The binder covers one face of the small ribosomal subunit protein uS10 from Bacteria candidate phyla. This face is built from several strands and an adjoining loop, with a patch of hydrophobic side chains bordered by arginines and lysines. All structures and binding outcomes here are computed predictions, not measurements.

Target sequence: MFLHSCICSLQFMPKGRIRVRLKAYDARIIDACCQQILDTAIRTGAKVIGPVPLPTDKQHFNVARSPFTDKDSREDFMIKTHKRLIDIVEPTDKTIDQLMHLELPAGVDIEIKM

Starting binder, 69 residues: SRYIERLRAAEEAEEMIRVLREIKRDIPEMAETAEFVIDAIREEPDSDEVRALRRYAIKALREVEAANQ

Predicted complex (target, then binder):
Amino acid sequence: MFLHSCICSLQFMPKGRIRVRLKAYDARIIDACCQQILDTAIRTGAKVIGPVPLPTDKQHFNVARSPFTDKDSREDFMIKTHKRLIDIVEPTDKTIDQLMHLELPAGVDIEIKM
Amino acid sequence: SRYIERLRAAEEAEEMIRVLREIKRDIPEMAETAEFVIDAIREEPDSDEVRALRRYAIKALREVEAANQ
Repeated sequence: MFLHSCICSLQFMPKGRIRVRLKAYDARIIDACCQQILDTAIRTGAKVIGPVPLPTDKQHFNVARSPFTDKDSREDFMIKTHKRLIDIVEPTDKTIDQLMHLELPAGVDIEIKM
Repeated sequence: SRYIERLRAAEEAEEMIRVLREIKRDIPEMAETAEFVIDAIREEPDSDEVRALRRYAIKALREVEAANQ
């Protein structure tokens, strides 16, 4: 996954800070993604704050195992959503360019705010 | 440190912000981290997220204090 579409909005409102919120269902994937973002920002001379391990969201689902046995034959599933928060302080043009081309693992949802 | 105890005791986001503002004013090495946490709290996170931000701020403050010894 590339950050290109998220970063394009930053071209119109340059700021001294980029805030990145990450969500993923796999903790190893989100940690790897965080490391790639941190390494890229540091290599390009930007300062980073984080990653802050935000609390994991847990969603429980109870579904019928058979359409004919509603309440006596049910399964309970739990989905965990891991979250991280990263700030990139004073990103350079090189930082933004490298983040635009960064290839991230699939399965990470990224929200960027300024 | 007194700031760590105040951060642990803060039960509301506004109290955390007040303590973080004092930290930002008084400890230059913490200024960027304190501002980061203040801004994150102002996005009105839930109470679990506020607790995670508090832990992060305390960890950062301990590291600054250890480096200054």

Two binder helices make the interface. On helix 3, Phe36 rests among the target's Arg19, Ile49, Val52, Leu85 and Asp87, while Glu32, Asp39 and Glu43 form salt bridges with basic residues on the strands. On helix 4, Asp48, Ala52 and Tyr56 follow the target's loop from Gly50 to Pro55, and Glu49 pairs with the target's Arg21. Every substitution is in the binder, and each mutant is made from the running best, initially the starting design.

## Mutant 1: position 32

Glu32 to Gln is predicted to perform on par with the running best. The glutamate forms a salt bridge with the target's Lys47, whereas the neutral glutamine only grazes Lys47, Ile49 and Val89. This suggests that the bridge, as glutamate makes it, contributes little. The substitution is not kept.

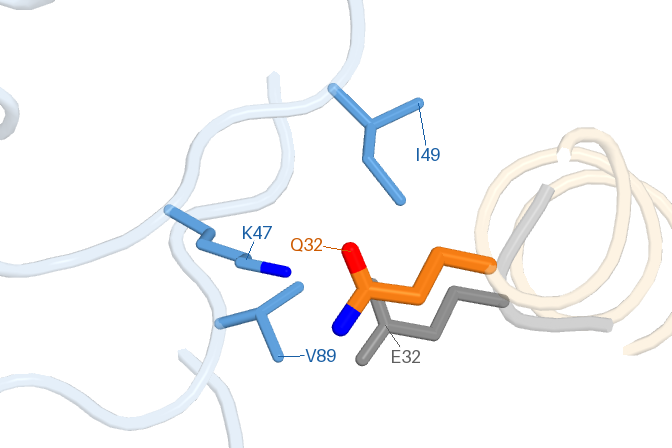
Glu32 to Gln beside the target's Lys47, Ile49 and Val89, with the old side chain gray, the new one orange and target residues blue. The close-ups each come from a single predicted structure, whose polar contacts are dashed; only those that persist from model to model count as bonds in the text.

## Mutant 2: position 56

With Tyr56 to Pro, predicted affinity is lower than that of the running best. Tyrosine lies against the target's Ile49, Gly50 and Val52 and hydrogen-bonds to the Gly50 backbone. The mutant cannot be placed reliably on the target. Proline removes the aromatic surface and lacks a backbone amide hydrogen, so it may also disturb helix 4.

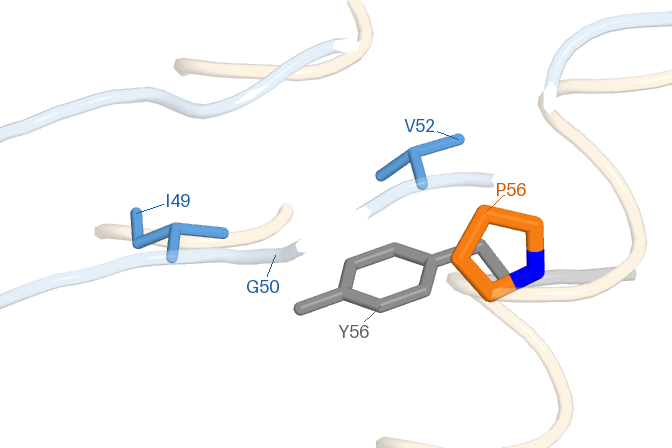
Tyr56 to Pro, with the target's Ile49, Gly50 and Val52.

## Mutant 3: positions 33 and 48

If Thr33 to Ile and Asp48 to Glu were made, binding would be expected to stay about the same. Position 33 only brushes the target's Ile49 with either side chain, and either acid at 48 leans on the target's Pro55. The larger side chains find no new partners, and the starting design remains the running best.

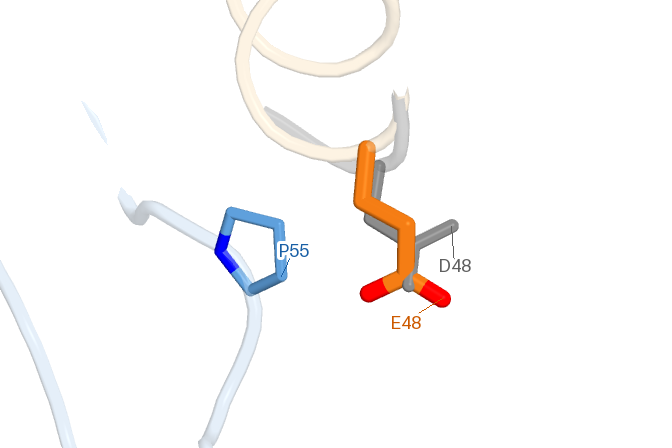
Asp48 to Glu next to the target's Pro55.

## Mutant 4: positions 32 and 39

Given Glu32 to Asp and Asp39 to Glu, the model expects improved binding. The shorter Asp32 keeps the salt bridge to the target's Lys47 and now also nestles against that residue. Position 39 gives up its bridge to the target's Arg17 for a glancing contact with Arg19. The closer fit at 32 is a plausible source of the gain, but neither substitution is tested alone. Both carry forward into the new running best.

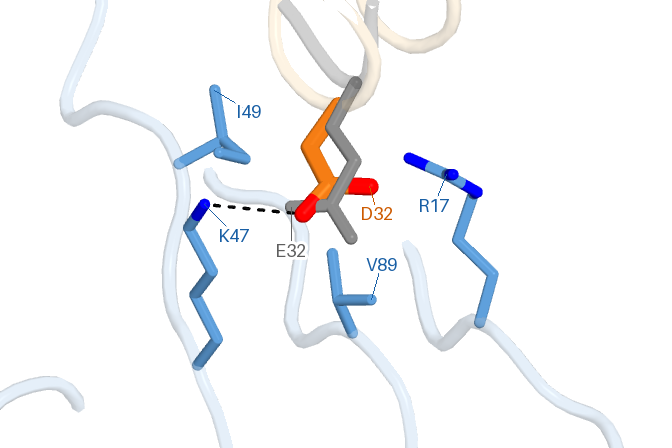
Glu32 to Asp among the target's Arg17, Lys47, Ile49 and Val89.

## Mutant 5: position 36

Phe36 to Tyr performs far worse than the running best in the prediction. Phe36 makes a backbone hydrogen bond with the target's Arg19 and sets its ring against Arg19, Ile49, Val52, Leu85 and Asp87. With tyrosine, no dependable binding position emerges. The only addition is a hydroxyl, so this largely hydrophobic site probably lacks the room or a suitable partner for it.

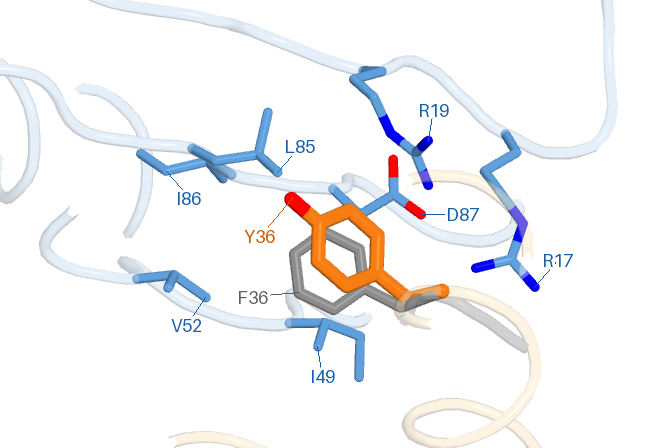
Phe36 to Tyr, laid onto the earlier design's pose, with the target's Arg19, Ile49, Val52, Leu85 and Asp87.

## Mutant 6: positions 39 and 43

For Glu39 to Leu with Glu43 to Phe, computed affinity is lower. Leu39 trades a faint contact with the target's Arg19 for packing against Pro14, and the binder's Asp32 gains a bridge to the target's Arg17. However, Glu43 bridges the target's Arg19 and Arg21, while phenylalanine merely skims Arg19 and Lys113. Losing those charge pairs likely outweighs the gains.

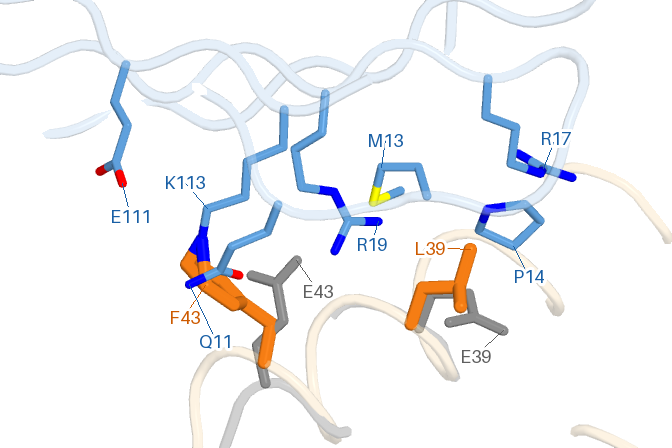
Glu39 to Leu and Glu43 to Phe near the target's Pro14, Arg17, Arg19 and Lys113.

## Mutant 7: positions 39 and 56

Making Glu39 to Asp and Tyr56 to Leu is predicted to compromise binding severely, and the binder's placement becomes uncertain. Glu39 hardly reaches the target's Arg19, and aspartate simply restores the starting residue. Suspicion therefore falls on Leu56, whose branched side chain may be a poor replacement for a flat ring across the target's Ile49, Gly50 and Val52.

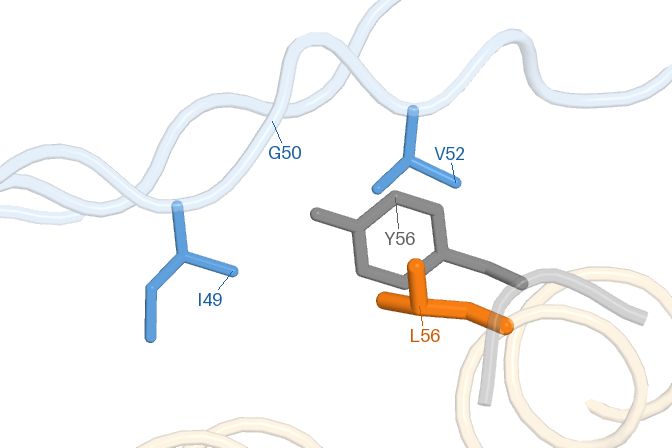
Tyr56 to Leu beside the target's Ile49, Gly50 and Val52.

## Mutant 8: positions 48 and 52

Given Asp48 to Val and Ala52 to Tyr, the model expects diminished binding. Position 48 still meets the target's Pro55, and position 52 still meets Leu54 and Pro55, so the contacts do not explain the decline. Crowding by tyrosine, or the loss of a negative charge near a basic surface, could contribute.

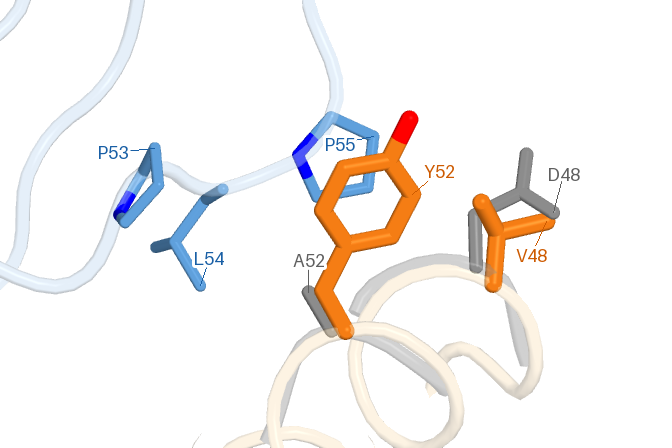
Asp48 to Val and Ala52 to Tyr along the target's Pro53, Leu54 and Pro55.

## Mutant 9: positions 32 and 39

The mutant with Asp32 to Lys and Glu39 to Lys is predicted to fare far worse than the running best. Asp32 pairs with the target's Lys47 and Glu39 lies near its Arg19, but the double lysine mutant has no credible docked arrangement. Two positive charges now face a basic surface, making repulsion the likely cause.

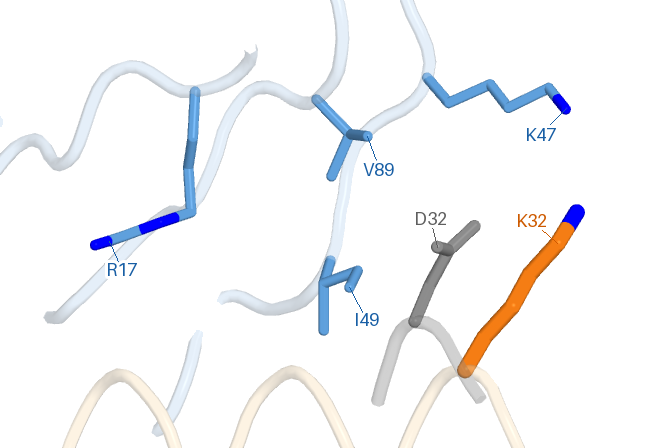
Asp32 to Lys with the target's Arg17, Lys47, Ile49 and Val89.

## Mutant 10: position 35

With Glu35 to Trp, modelled affinity is similar to that of the running best. Glutamate makes marginal contact with the target's Arg17, and tryptophan lies against it more fully. Aromatic rings often pair well with arginine, but here that may only offset the lost negative charge. The substitution is not kept.

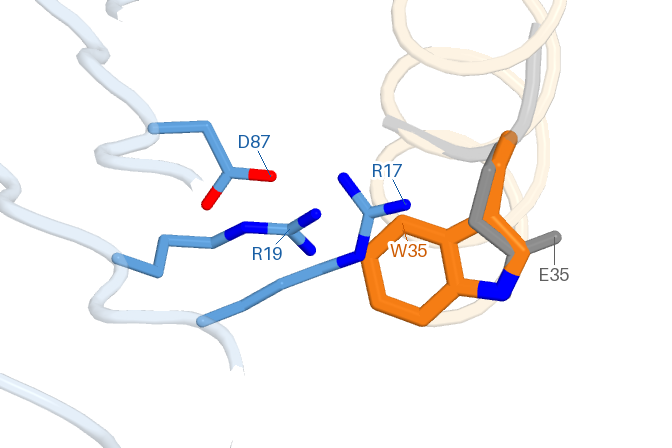
Glu35 to Trp near the target's Arg17, Arg19 and Asp87.

## Mutant 11: positions 49 and 53

If Glu49 to Trp and Leu53 to Tyr were made, binding would be expected to suffer. Position 49 exchanges bridges to the target's Arg21 and Lys83, and contact with Pro55, for contact with Leu54. Tyr53 presses on the target's Leu85, which leucine scarcely reaches. Elsewhere, packing is lost between binder Phe36 and target Arg19, and between binder Ala52 and target Pro55, suggesting that the two bulky rings shift the binder.

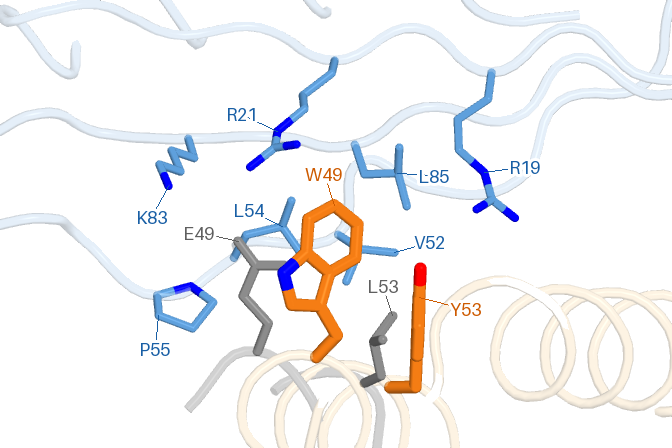
Glu49 to Trp and Leu53 to Tyr with the target's Arg21, Leu54, Pro55, Lys83 and Leu85.

## Mutant 12: positions 32 and 35

Given Asp32 to Arg and Glu35 to Arg, the model expects greatly diminished binding and cannot settle on a complex. Asp32 bridges to the target's Lys47, and Glu35 sits at the edge of its Arg17. As in mutant 9, reversing two charges on helix 3 probably sets like charges against each other.

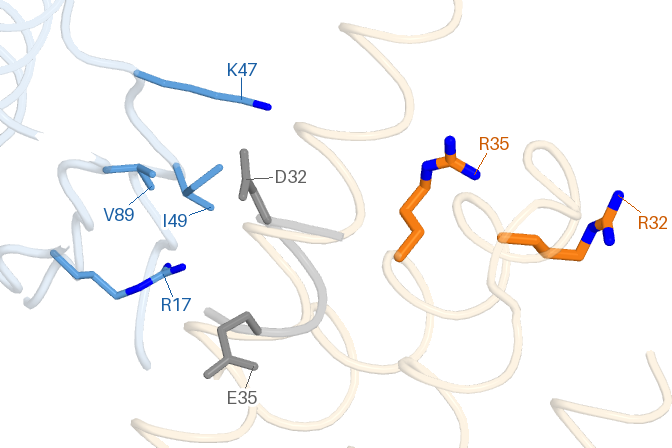
Asp32 to Arg and Glu35 to Arg, laid onto the earlier design's pose, near the target's Arg17 and Lys47.

## Mutant 13: positions 36 and 52

Phe36 to Ile with Ala52 to Tyr is predicted to perform far worse. The original residues touch the target's hydrophobic patch and its Leu54 and Pro55, respectively; the mutant has no trustworthy placement. Isoleucine is hydrophobic, but it branches next to the backbone and may fit the patch poorly. Tyr52, also present in mutant 8, may share the blame.

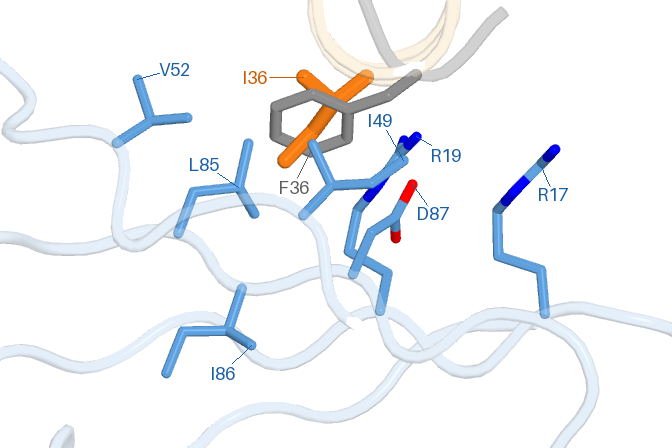
Phe36 to Ile among the target's Arg19, Ile49, Val52, Leu85 and Asp87.

## Mutant 14: positions 36 and 49

For Phe36 to Tyr with Glu49 to Trp, predicted affinity is much lower, and the complex is poorly defined. The pair adds a hydroxyl at the hydrophobic patch and removes the acid that bridges the target's Arg21 and Lys83. Tyr36 alone causes a large drop, so little can be learned here about Trp49.

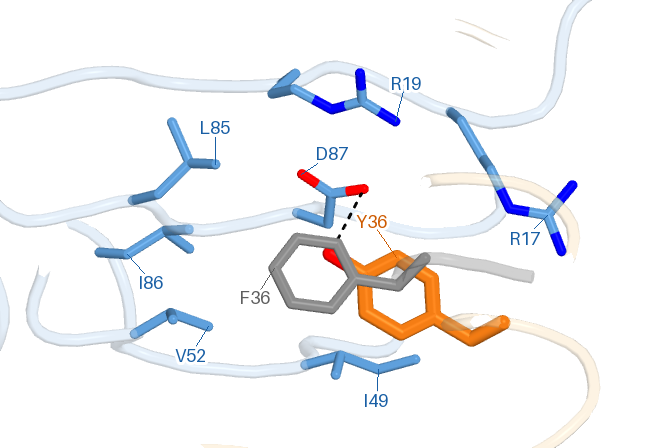
Phe36 to Tyr facing the target's Arg19, Ile49, Val52, Leu85 and Asp87.

## Mutant 15: positions 48 and 56

Making Asp48 to Val and Tyr56 to Leu would be expected to weaken binding greatly. The original residues hold opposite ends of the target's loop, at Pro55 and around Gly50, and the mutant finds no reliable seat. Both mutants containing Leu56 fall sharply, which hints that the ring matters, although leucine is never tested alone.

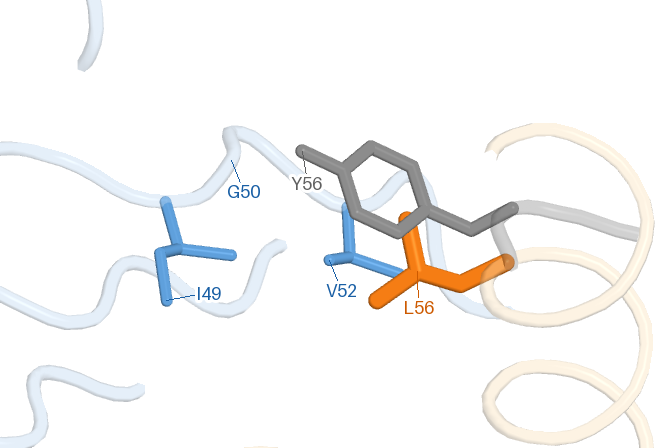
Tyr56 to Leu with the target's Ile49, Gly50 and Val52.

## Mutant 16: positions 36 and 52

Given Phe36 to Trp and Ala52 to Trp, the model expects much poorer binding and offers no convincing arrangement. Phe36 already touches the target's strands, and little Ala52 already reaches its Leu54 and Pro55. Putting the largest amino acid at both positions probably holds the helices away from the surface.

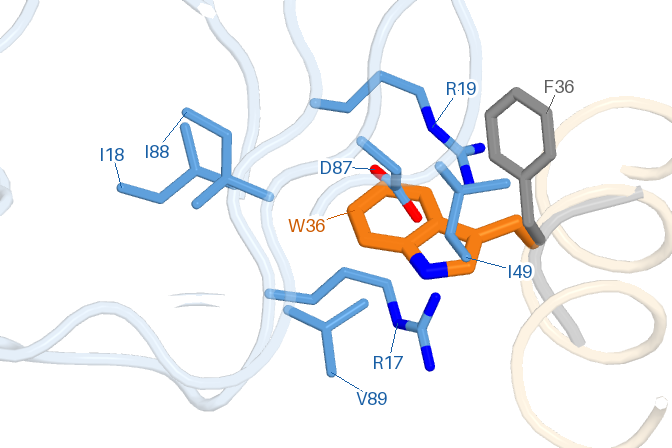
Phe36 to Trp, laid onto the earlier design's pose, with the target's Arg17, Arg19, Ile49 and Asp87.

## Mutant 17: positions 32 and 36

Asp32 to Leu with Phe36 to Gln performs far worse in the prediction, leaving the binder's position unresolved. Leucine cannot form the salt bridge to the target's Lys47, and glutamine offers a polar amide to its Ile49, Val52 and Leu85. Either mismatch could contribute. The running best is still mutant 4.

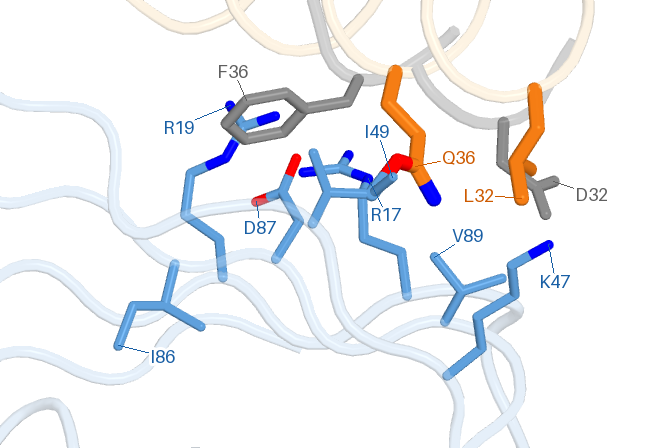
Asp32 to Leu and Phe36 to Gln near the target's Arg19, Lys47, Ile49 and Asp87.

## Mutant 18: position 36

With Phe36 to Met, predicted affinity is far higher than that of the running best. Met36 retains the backbone hydrogen bond with the target's Arg19 and the packing against Ile49, Val52 and Asp87, though not the ring's packing against Arg19 and Leu85. The binder's Asp32 now reaches the target's Ile49 and Val89. Binder Thr33 also settles against Ile49, while binder Tyr56 loses contact with it.

Methionine is hydrophobic, unbranched and flexible, so it may fit the patch while letting helix 3 sit closer than a rigid ring allows. As the only substitution, it earns the credit, and this mutant becomes the running best.

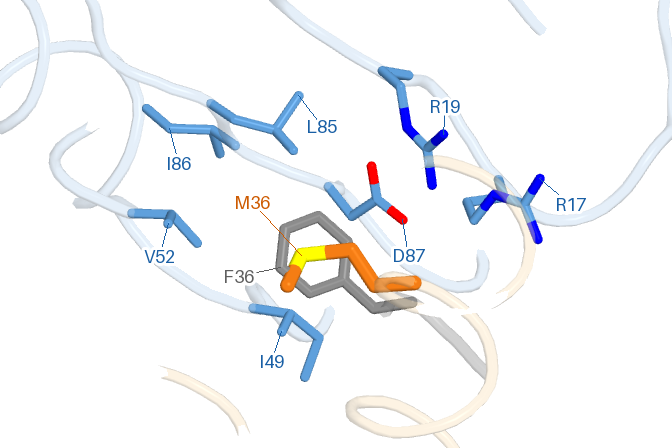
Phe36 to Met among the target's Arg19, Ile49, Val52, Leu85 and Asp87.

## Mutant 19: positions 49 and 56

Making Glu49 to Thr and Tyr56 to Phe is predicted to improve binding. Thr49 gives up the bridge to the target's Arg21 and only lightly meets Leu54 and Pro55, but the binder's Glu44 takes over the pairing with Arg21. Phe56 loses the hydrogen bond to the target's Gly50, yet still covers Gly50 and Val52 and regains Ile49. Binder Asp32 loses packing against the target's Lys47 and Ile49, as does binder Glu39 against the target's Arg17.

The ring at 56 appears to matter more than its hydroxyl, though the gain cannot be assigned to either substitution. Both are kept.

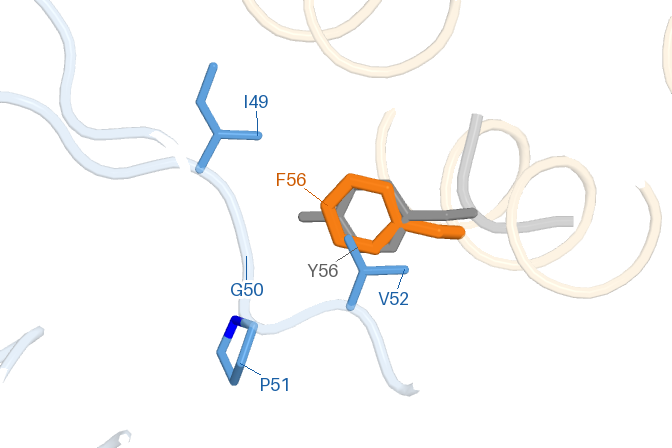
Tyr56 to Phe along the target's Ile49, Gly50, Pro51 and Val52.

## What the target wants

Mutant 19 is the best design overall, with a confidently modelled interface and predicted binding far better than at the start. It carries Asp32, Met36, Glu39, Thr49 and Phe56.

Final sequence: SRYIERLRAAEEAEEMIRVLREIKRDIPEMADTAEMVIEAIREEPDSDTVRALRRFAIKALREVEAANQ

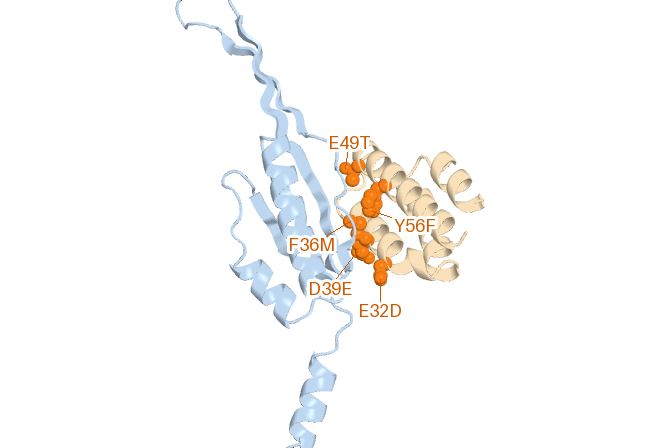
The final complex, with the target pale blue, the binder pale orange and side chains that differ from the start as orange spheres.

The predictions favor two hydrophobic anchors on the binder. Position 36, over the target's Ile49, Val52, Leu85 and Asp87, does best with methionine, followed by phenylalanine. Tyrosine fares badly there, as do double mutants containing isoleucine, tryptophan or glutamine. Position 56 favors an aromatic ring against the target's Ile49, Gly50 and Val52, and does not need a hydroxyl.

Around these anchors, the predictions favor acids facing the basic border: binder Asp32 with target Lys47, binder Glu43 with target Arg19, Arg21 and Lys113, and Glu44, in a binder loop, with target Arg21. Some individual salt bridges are dispensable, and binder positions 33 and 35 tolerate the larger residues tried. The changes to avoid, on these predictions, are pairs of positive charges along helix 3, proline or leucine at 56, and bulky rings around 49, 52 and 53, where helix 4 runs close to the target's loop.